# Reading a Rieske Domain Surface: Single Residues and Small Sets of Substitutions in a Nanobody Interface

A binder for this site faces mixed chemistry. Greasy side chains and an exposed tryptophan offer surfaces for packing, but acidic and basic residues sit close by, and stretches of backbone present polar groups that need partners. A side chain that suits one patch can be wrong a few ångströms away.

The target is a Rieske domain-containing protein from an unclassified member of the Euryarchaeota. Rieske domains typically hold an iron–sulfur cluster between paired cysteines and histidines.

Target sequence: MAFTKAIPTADVPEGGVASATVNDRLIAILNRGGTFYALDGVCPHEGGPLGEGTIEGDELVCPWHEGRFRLESGEASPDTDWVRDIPSFPVKVEGGCVWVDL

The binder is a nanobody, numbered here sequentially from its first residue, not by an antibody scheme.

Starting binder sequence: QVQLVESGGGLVQAGGSLRLSCAASGFTLSDYPNHWYRQAPGKEREWVAAITSGDGETHYADSVKGRFTISRDNAKNTVYLQMNSLKPEDTAVYYCNVIVFTDSGEVYLYWGQGTQVTVSA

Computed backbone of the complex, before any changes:
């Protein structure tokens, strides 16, 4: 396993969420307070695009049915029991880009 | 063998329309979520539209709402993207995507080869 370049940091402004395609996989890249996180980009409920979601507190919110996932771990919120946990991935910032270890 | 084949791309003037098709073989499209994505040179793939499994809810990116319509013809095992009021910013390779969920909870993404849409000013 190795870090792969995902997206420029400028494309994920503070408080923002963006989608990156890494090895044909969709990854949601999140910036909260200058710290970057990477979660699976596909909501397990109906396939919603998590890279189009929003950050609310410590959670990523799916734009379709508002499934909620912890930014750090991908653990699904107990309040949205129609979704299961999603994978999270290590990140690093190097050379003005976010890198993800799948 | 799962295969997705897009067609219908081309060159069109701003304000024009195109209809993209994605024909699937090896599985039934209505069993899974179907998406259209697009990718302009030097940019990440951008989500455009989706139709969910079954009777199909539709969802659209804000940038295309009111202009694009996704639909599915189950008899032809084909998903469509009707694109109206096209803008130069819509210029991209458009990809068909199908998300397959297994019974064990695994997620597999299948992508077509893409079809080029070019919108001239």
């Amino acid at each position: 396993m190795a870090f792969t370049k995902a997206i420029p940091t400028a494309d994920v402004p503070e408080g923002g969420v963006a989608s990156a395609t890494v090895n044909d996989r969709l990854i949601a890249i999140l910036n909260r307070g200058g710290t970057f996180y990477a979660l699976d980009g596909v909501c397990p409920h109906e396939g919603g695009p998590l890279g189009e979601g929003t950050i609310e507190g410590d959670e990523l919110v799916c734009p379709w049915h508002e499934g909620r996932f912890r930014l750090e771990s991908g653990e699904a919120s107990p309040d949205t029991d129609w979704v299961r946990d999603i994978p999270s991935f290590p990140v690093k910032v190097e050379g003005g880009c976010v890198w993800v270890d799948l | 063998q799962v295969q997705l084949v897009e067609s219908g791309g081309g060159l069109v003037q701003a304000g024009g329309s195109l209809r993209l098709s994605c024909a699937a073989s090896g599985f039934t499209l209505s069993d899974y979520p179907n998406h259209w994505y697009r990718q302009a040179p030097g940019k990440e793939r951008e989500w455009v539209a989706a139709i969910t499994s079954g009777d199909g809810e539709t969802h659209y990116a804000d940038s295309v709402k009111g202009r694009f319509t996704i639909s599915r013809d189950n008899a032809k095992n084909t998903v469509y993207l009707q694109m109206n009021s096209l803008k130069p910013e819509d210029t991209a390779v458009y990809y068909c995507n199908v998300i397959v969920f297994t019974d064990s909870g695994e997620v597999y993404l299948y992508w077509g080869q893409g079809t080029q849409v070019t919108v001239s000013a």

In the starting model, the binder's first two loops faced the target's Glu46, Gly47 and Trp64. Its third loop covered the target's Val42, Pro44 and Leu26. Framework residues Tyr37, Glu44, Trp47 and Trp111 completed the contact. Both the structures and the effects described below were computed, not measured in the laboratory. Each variant was compared with the running best, the design holding every substitution kept so far.

## The first loop and the far end of the third

The first variant carried Y32K, in the binder's first loop. Tyr32 made no steady contact with the target. Predicted binding was improved, and Lys32 was kept. The lysine made no steady contact either, so the modelled contacts do not explain the gain.

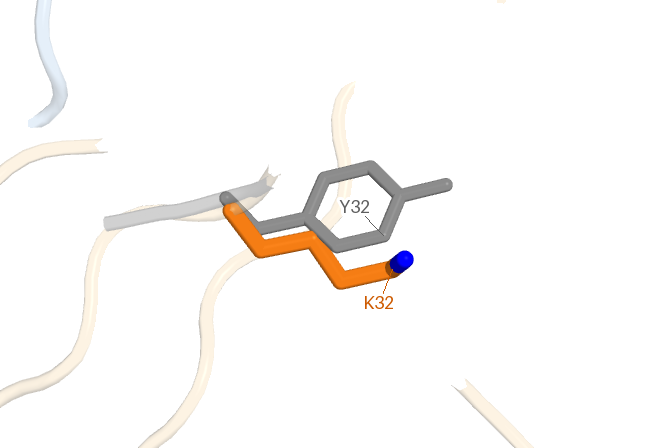
Close-up of Y32K, with the old side chain in gray and the new one in orange; no target residue, which would be blue, is close enough to be drawn. The close-ups each come from a single predicted structure, whose polar contacts are dashed; the text goes by what most predictions agree on, which may be fewer bonds.

The next substitution was L109S, late in the third loop, where Leu109 packed against the target's Leu26 and Val42. Predicted affinity was higher, and Ser109 joined the running best. The serine only brushed Asp24 and Leu26. Elsewhere, the binder's Glu44 lost a hydrogen bond to the backbone of Thr21, and Ile99 no longer packed on Gly47. With fewer contacts than before, the model gives no clear reason for the improvement.

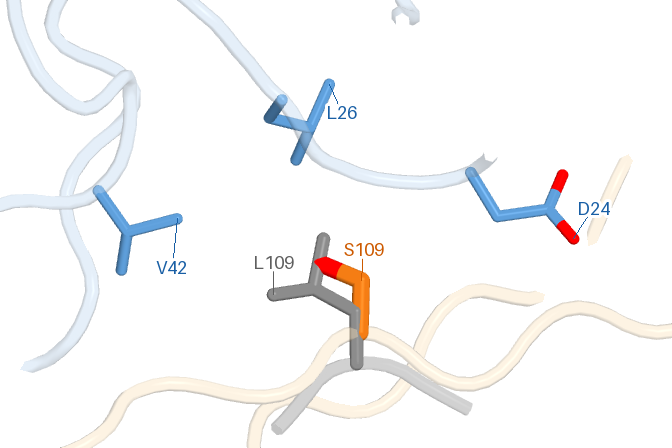
Close-up of L109S beside the target's Asp24, Leu26 and Val42.

## Position 33 and its surroundings

P33V changed a first-loop residue that packed against the target's Glu46 and Gly47. Predicted binding was reduced, so Pro33 stayed. Val33 kept its packing on Gly47 but lost Glu46, and that lost contact may have contributed to the drop.

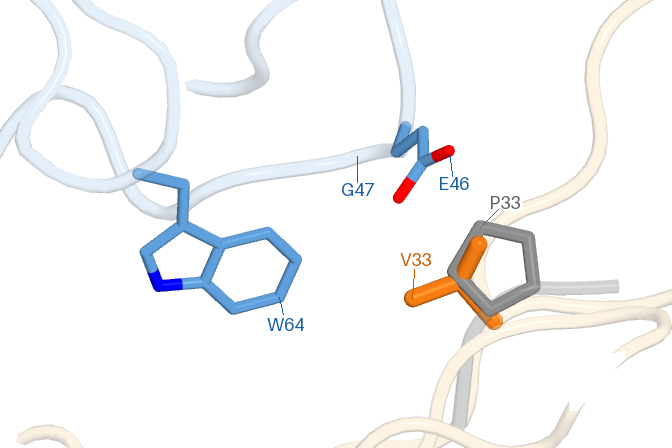
Close-up of P33V near the target's Glu46, Gly47 and Trp64.

Another variant combined P33I, E57R and I99L. Pro33 touched Glu46 and Gly47. Glu57, in the second loop, hydrogen-bonded to the target's His65 but sat near Glu46, a residue of like charge. Ile99, in the third loop, packed on Val42. Predicted affinity was much lower, and none of the three was kept. Ile33 now packed only on Glu46, Leu99 reached both Val42 and Gly47, and Arg57 formed a salt bridge with Glu46. The binder's Thr52 lost its packing on Trp64. The new opposite-charge pairing evidently did not make up for the rest, but the variant cannot show which substitution did the harm.

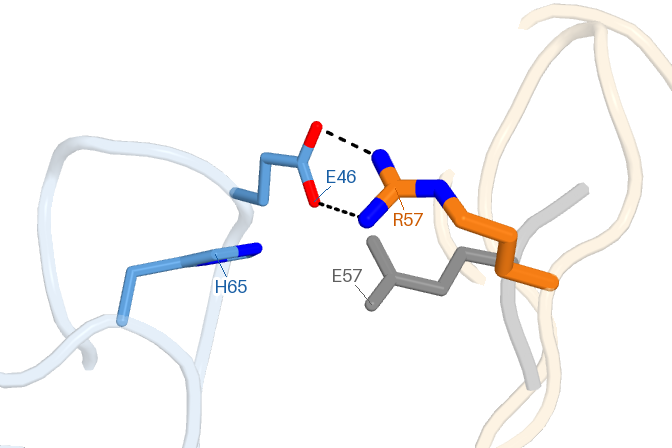
Close-up of E57R near the target's Glu46 and His65.

S30R tested the first loop at a position where Ser30 had no steady contact. Predicted binding was essentially unchanged, and Ser30 was retained. Arg30 found no steady partner on the target, which fits the flat result, although the binder's Trp47 lost its packing on Trp64.

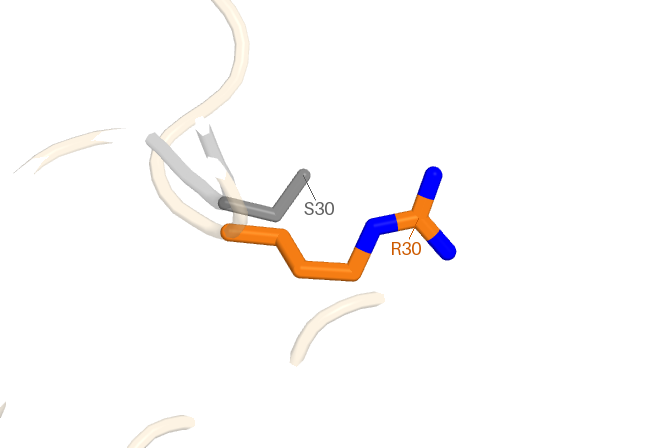
Close-up of S30R, where no target residue is close enough to be drawn.

## The third loop over Val42

I99M replaced one greasy side chain with another at a position that packed on the target's Val42. Predicted binding was greatly reduced, and Ile99 remained. Met99 packed on Val42 and also on Gly47, while Glu44 regained its hydrogen bond to the backbone of Thr21. Against these gains, Pro33 lost Gly47, Trp111 lost its packing on Asp24, and the backbone of Gly105 lost a hydrogen bond to Arg84. The longer methionine may have disturbed its neighbors, making its own added contact a poor bargain.

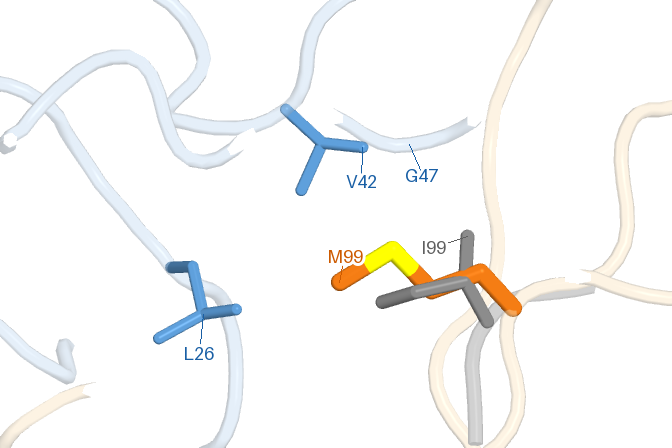
Close-up of I99M against the target's Leu26, Val42 and Gly47.

P33V then returned alongside I99P and F101W. In the running best, Pro33 packed on Glu46 and Gly47, Ile99 on Val42, and Phe101 on Val42, Pro44 and Gly47. Predicted binding was improved, and all three substitutions were carried forward. Val33 now packed on Trp64, Pro99 held Val42, and Trp101 covered the same three residues as the phenylalanine had. The backbone of Val107 gained a hydrogen bond to Arg25, while that of Gly105 lost its bond to Arg84. The larger aromatic surface of Trp101 may have helped, but the credit belongs to the set. P33V had lowered predicted binding on its own, so its effect may depend on its neighbors.

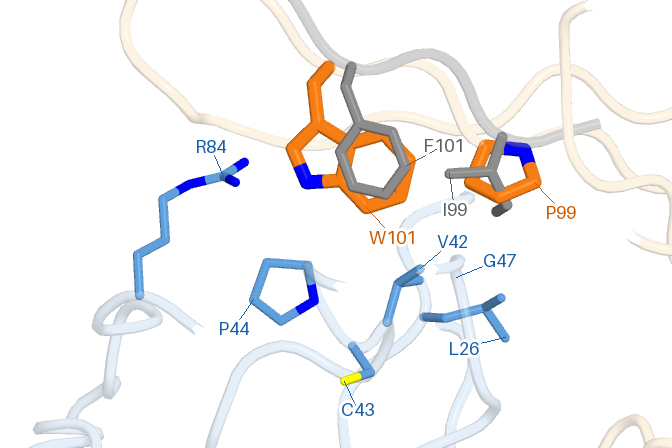
Close-up of F101W and I99P with the target's Leu26, Val42, Cys43, Pro44, Gly47 and Arg84.

## Charged and polar edges

S30R reappeared with E57G and S109A. Ser30 had no steady contact, Glu57 lay near the like-charged Glu46, and Ser109 brushed Asp24 and Leu26. Predicted affinity was much lower, and the running best stood. Arg30 and Gly57 made no steady contacts, and Ala109 only brushed Asp24. Since S30R alone had been neutral in an earlier background, the loss more likely involved the other two, which removed polar side chains. Their separate effects remain unknown.

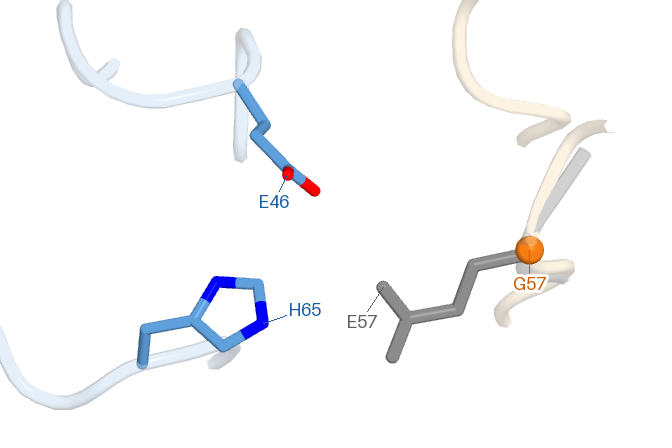
Close-up of E57G near the target's Glu46 and His65.

E106D shortened an acidic third-loop side chain that brushed the target's Arg25. Predicted binding was practically unchanged, and Glu106 was kept. Asp106 formed a salt bridge with Arg25 but also came near the like-charged Asp40, and the backbone of Val107 lost its hydrogen bond to Arg25. Attraction and repulsion may have roughly cancelled.

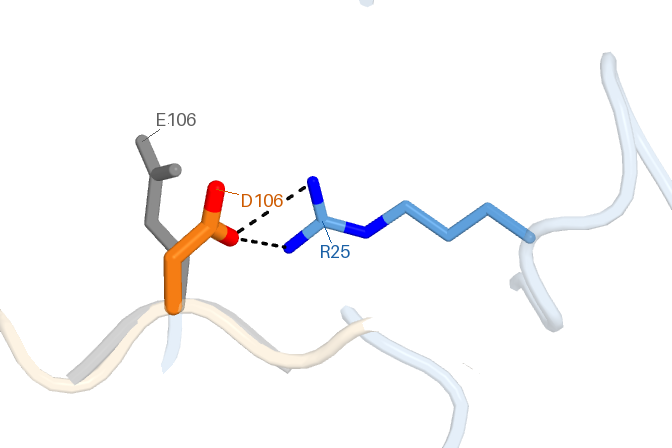
Close-up of E106D beside the target's Arg25.

E106K reversed the charge at the same place, where Glu106 had only brushed Arg25. Predicted affinity was again about the same, and the glutamate stayed. Lys106 packed along Arg25 despite their like charges, so the added contact may have offset the repulsion.

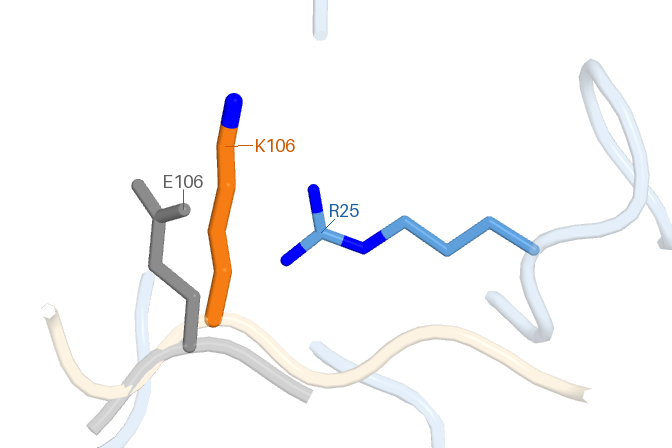
Close-up of E106K beside the target's Arg25.

## The second loop at Trp64, and position 99

One variant joined T52D, H59M and N97L. Thr52 and His59, both in the second loop, packed on the target's Trp64, while Asn97, in the third, brushed Leu26. Predicted binding was greatly reduced, and all three original residues stayed. Asp52 left Trp64 and sat near the like-charged Glu46. Met59 still packed on Trp64, and Leu97 still only brushed Leu26. Val33 gained Glu46, Glu57 moved away from it, and the backbone of Val107 lost its hydrogen bond to Arg25. Repulsion between Asp52 and Glu46 is a plausible contributor, though the three effects were not separated.

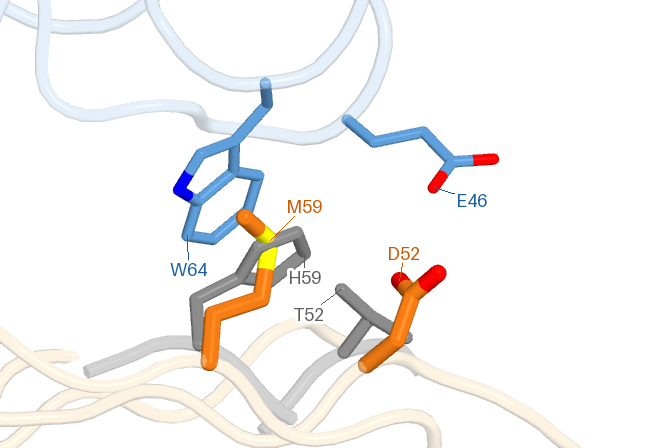
Close-up of T52D and H59M near the target's Glu46 and Trp64.

P99Y placed an aromatic side chain where Pro99 packed on Val42. Predicted affinity was much lower, and the proline was retained. Tyr99 packed on both Leu26 and Val42, but the hydrogen bond from the backbone of Val107 to Arg25 was lost. The tyrosine's bulk may have cost more in the surrounding loop than its extra contact returned.

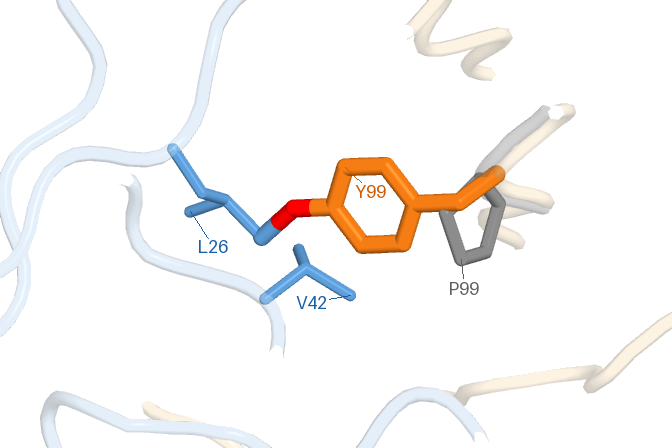
Close-up of P99Y against the target's Leu26 and Val42.

## Histidine 35 and acidic position 57

H35L altered a first-loop residue whose side chain hydrogen-bonded to the backbone of Gly47 and packed on Trp64. Predicted binding was reduced, and His35 stayed in place. Leu35 merely brushed Gly47, although Thr52 gained packing on Glu46. Leucine's side chain cannot form hydrogen bonds, so losing that polar link is a likely part of the cost.

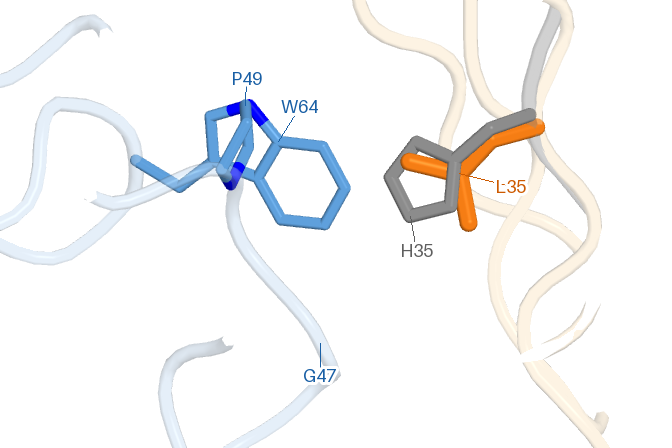
Close-up of H35L near the target's Gly47, Pro49 and Trp64.

The next set was E57D, N97K and S109R. Glu57 lay near the like-charged Glu46, Asn97 brushed Leu26, and Ser109 brushed Asp24 and Leu26. Predicted binding was greatly reduced, and the running best was unaltered. The model could not place this variant on the target with confidence, so there are no reliable new contacts to interpret and no basis for blaming one substitution.

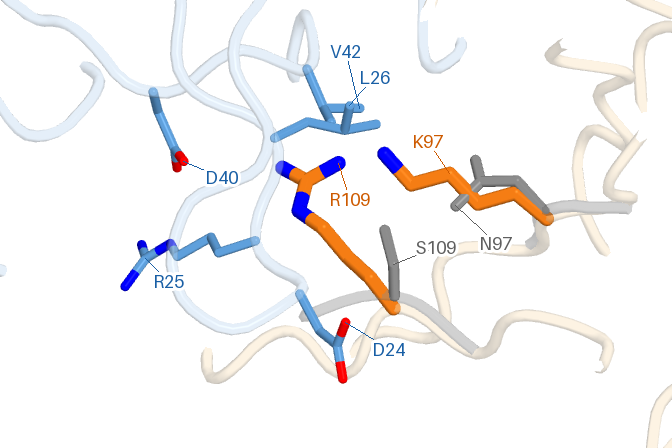
Close-up of S109R and N97K, with the variant laid onto the earlier design's pose, near the target's Asp24, Arg25, Leu26, Asp40 and Val42.

E57D was then examined alone, again starting from a glutamate close to Glu46. Predicted affinity was about the same, and Glu57 was kept. Asp57 remained near Glu46, so the charge relationship did not change, which may be why little else did. The preceding loss therefore probably required N97K, S109R or the combination.

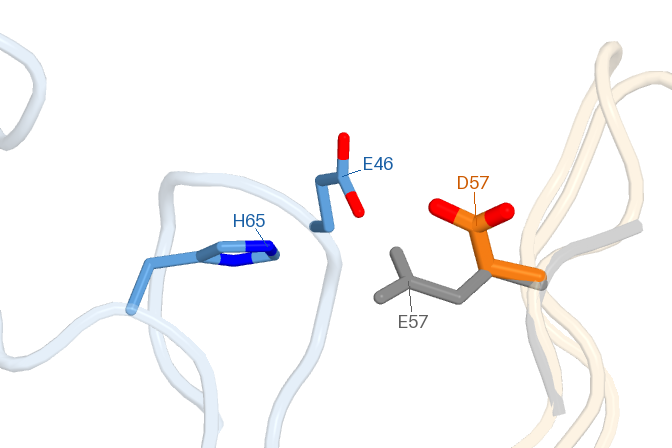
Close-up of E57D near the target's Glu46 and His65.

## Val107, His59 and their neighbors

V107Y enlarged a third-loop residue that packed on the target's Asp40 and Val42 and whose backbone hydrogen-bonded to Arg25. Predicted binding was greatly reduced, and Val107 remained. Tyr107 packed on Arg25, Asp40 and Val42, and its side chain hydrogen-bonded to the backbone of Leu26, but the earlier backbone bond to Arg25 was gone. The larger side chain may have carried a fitting cost that its contacts do not reveal.

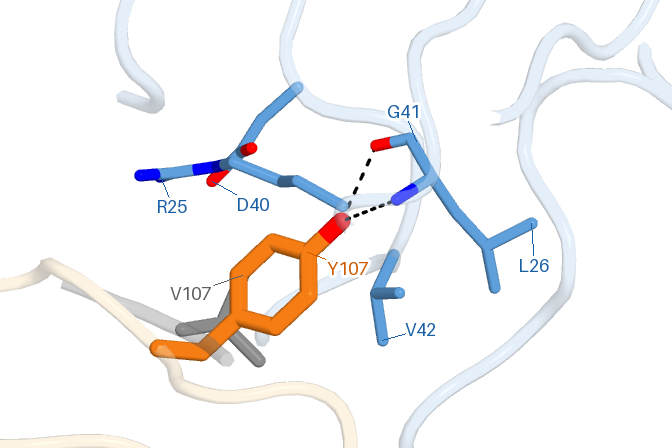
Close-up of V107Y with the target's Arg25, Leu26, Asp40, Gly41 and Val42.

H59L changed a second-loop residue that packed on Trp64. Predicted affinity was much lower, so the histidine stayed. Leu59 still packed on Trp64, which means that contact alone cannot explain the loss. Histidine's polarity, absent from leucine, may matter here.

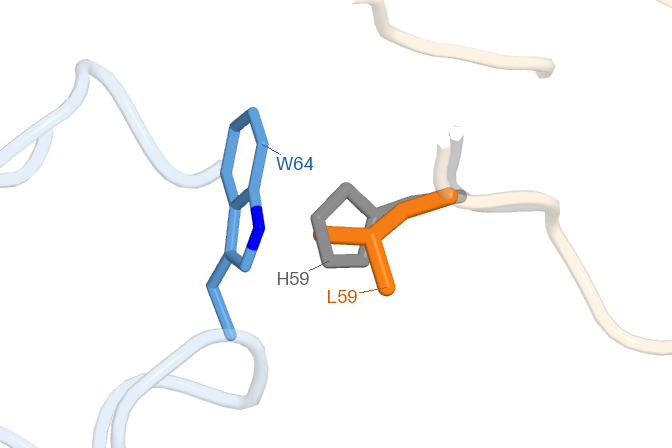
Close-up of H59L against the target's Trp64.

A further variant combined H35R, H59F and P99N. His35 hydrogen-bonded to the backbone of Gly47 and packed on Trp64, His59 also packed on Trp64, and Pro99 packed on Val42. Predicted binding was greatly reduced, and none of the substitutions was adopted. Once more the model gave no trustworthy placement, so the new contacts are unknown. Other single substitutions at each of these positions had also lowered predicted binding, but this result does not divide the blame.

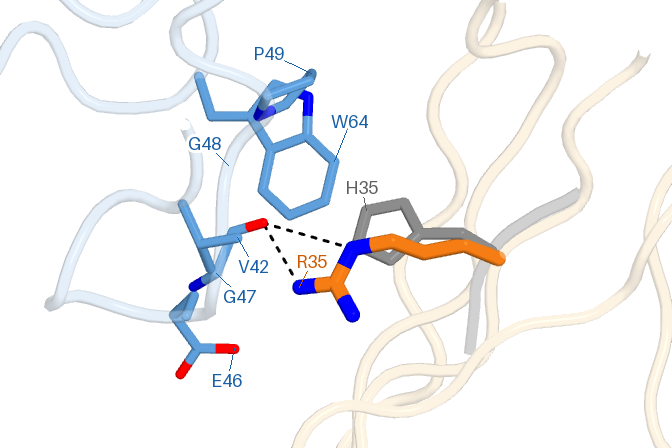
Close-up of H35R near the target's Val42, Glu46, Gly47, Gly48, Pro49 and Trp64.

## What this target wants from a binder

The overall best design was the running best set by P33V, I99P and F101W, which also carried Y32K and L109S. Its predicted binding was far better than that of the starting design, and its modelled interface was confident.

Final binder sequence: QVQLVESGGGLVQAGGSLRLSCAASGFTLSDKVNHWYRQAPGKEREWVAAITSGDGETHYADSVKGRFTISRDNAKNTVYLQMNSLKPEDTAVYYCNVPVWTDSGEVYSYWGQGTQVTVSA

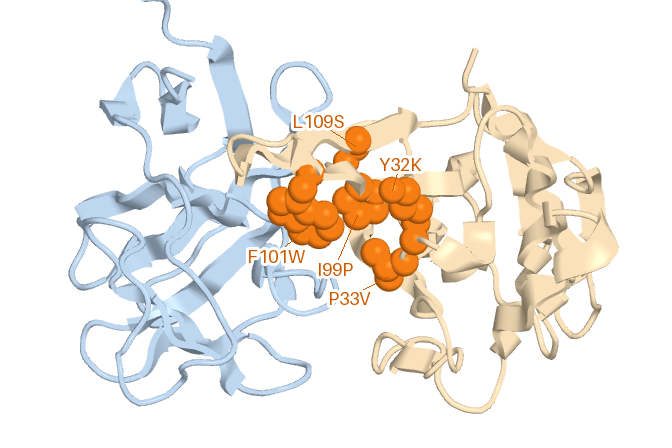
The whole final complex, with the target in pale blue, the binder in pale orange and the side chains that differ from the start as orange spheres.

The predictions favor histidine at binder positions 35 and 59, facing the target's Trp64. His35 also reaches the backbone of Gly47. Leucine was unfavorable at either position, so greasy packing alone seems insufficient. Arginine at 35, and methionine or phenylalanine at 59, appeared only in losing combinations.

Over Val42, they favor a compact residue at 99 and a broad aromatic one at 101. Methionine and tyrosine at 99 each did badly alone, despite added contacts. Proline at 99 and tryptophan at 101 succeeded together with valine at 33, so their individual shares are unknown. Valine at 33 is best regarded as dependent on its surroundings. Val107 is worth preserving, since tyrosine there was strongly unfavorable.

Near Asp24 and Leu26, serine at 109 was predicted to be better than leucine, though the contacts do not say why. Alanine and arginine there remain doubtful, having been tried only in losing sets. Lysine at 32 likewise helped without a visible reason.

Charge needs local judgment. Position 57 accepted glutamate or aspartate, and position 106 accepted either charge. Thr52 is a sensible residue to keep, because aspartate would face Glu46, though that warning comes from a combined variant. Arginine at 30 was neutral alone and offers little to build on.

The framework residues Tyr37, Glu44, Trp47 and Trp111 were never changed. Their modelled contacts, including the side-chain hydrogen bond from Trp111 to the backbone of Asp24, make them reasonable to retain. Above all, the predictions favor compact fit and well-placed polarity over simply adding contacts, and they caution against bulk at positions 99 and 107.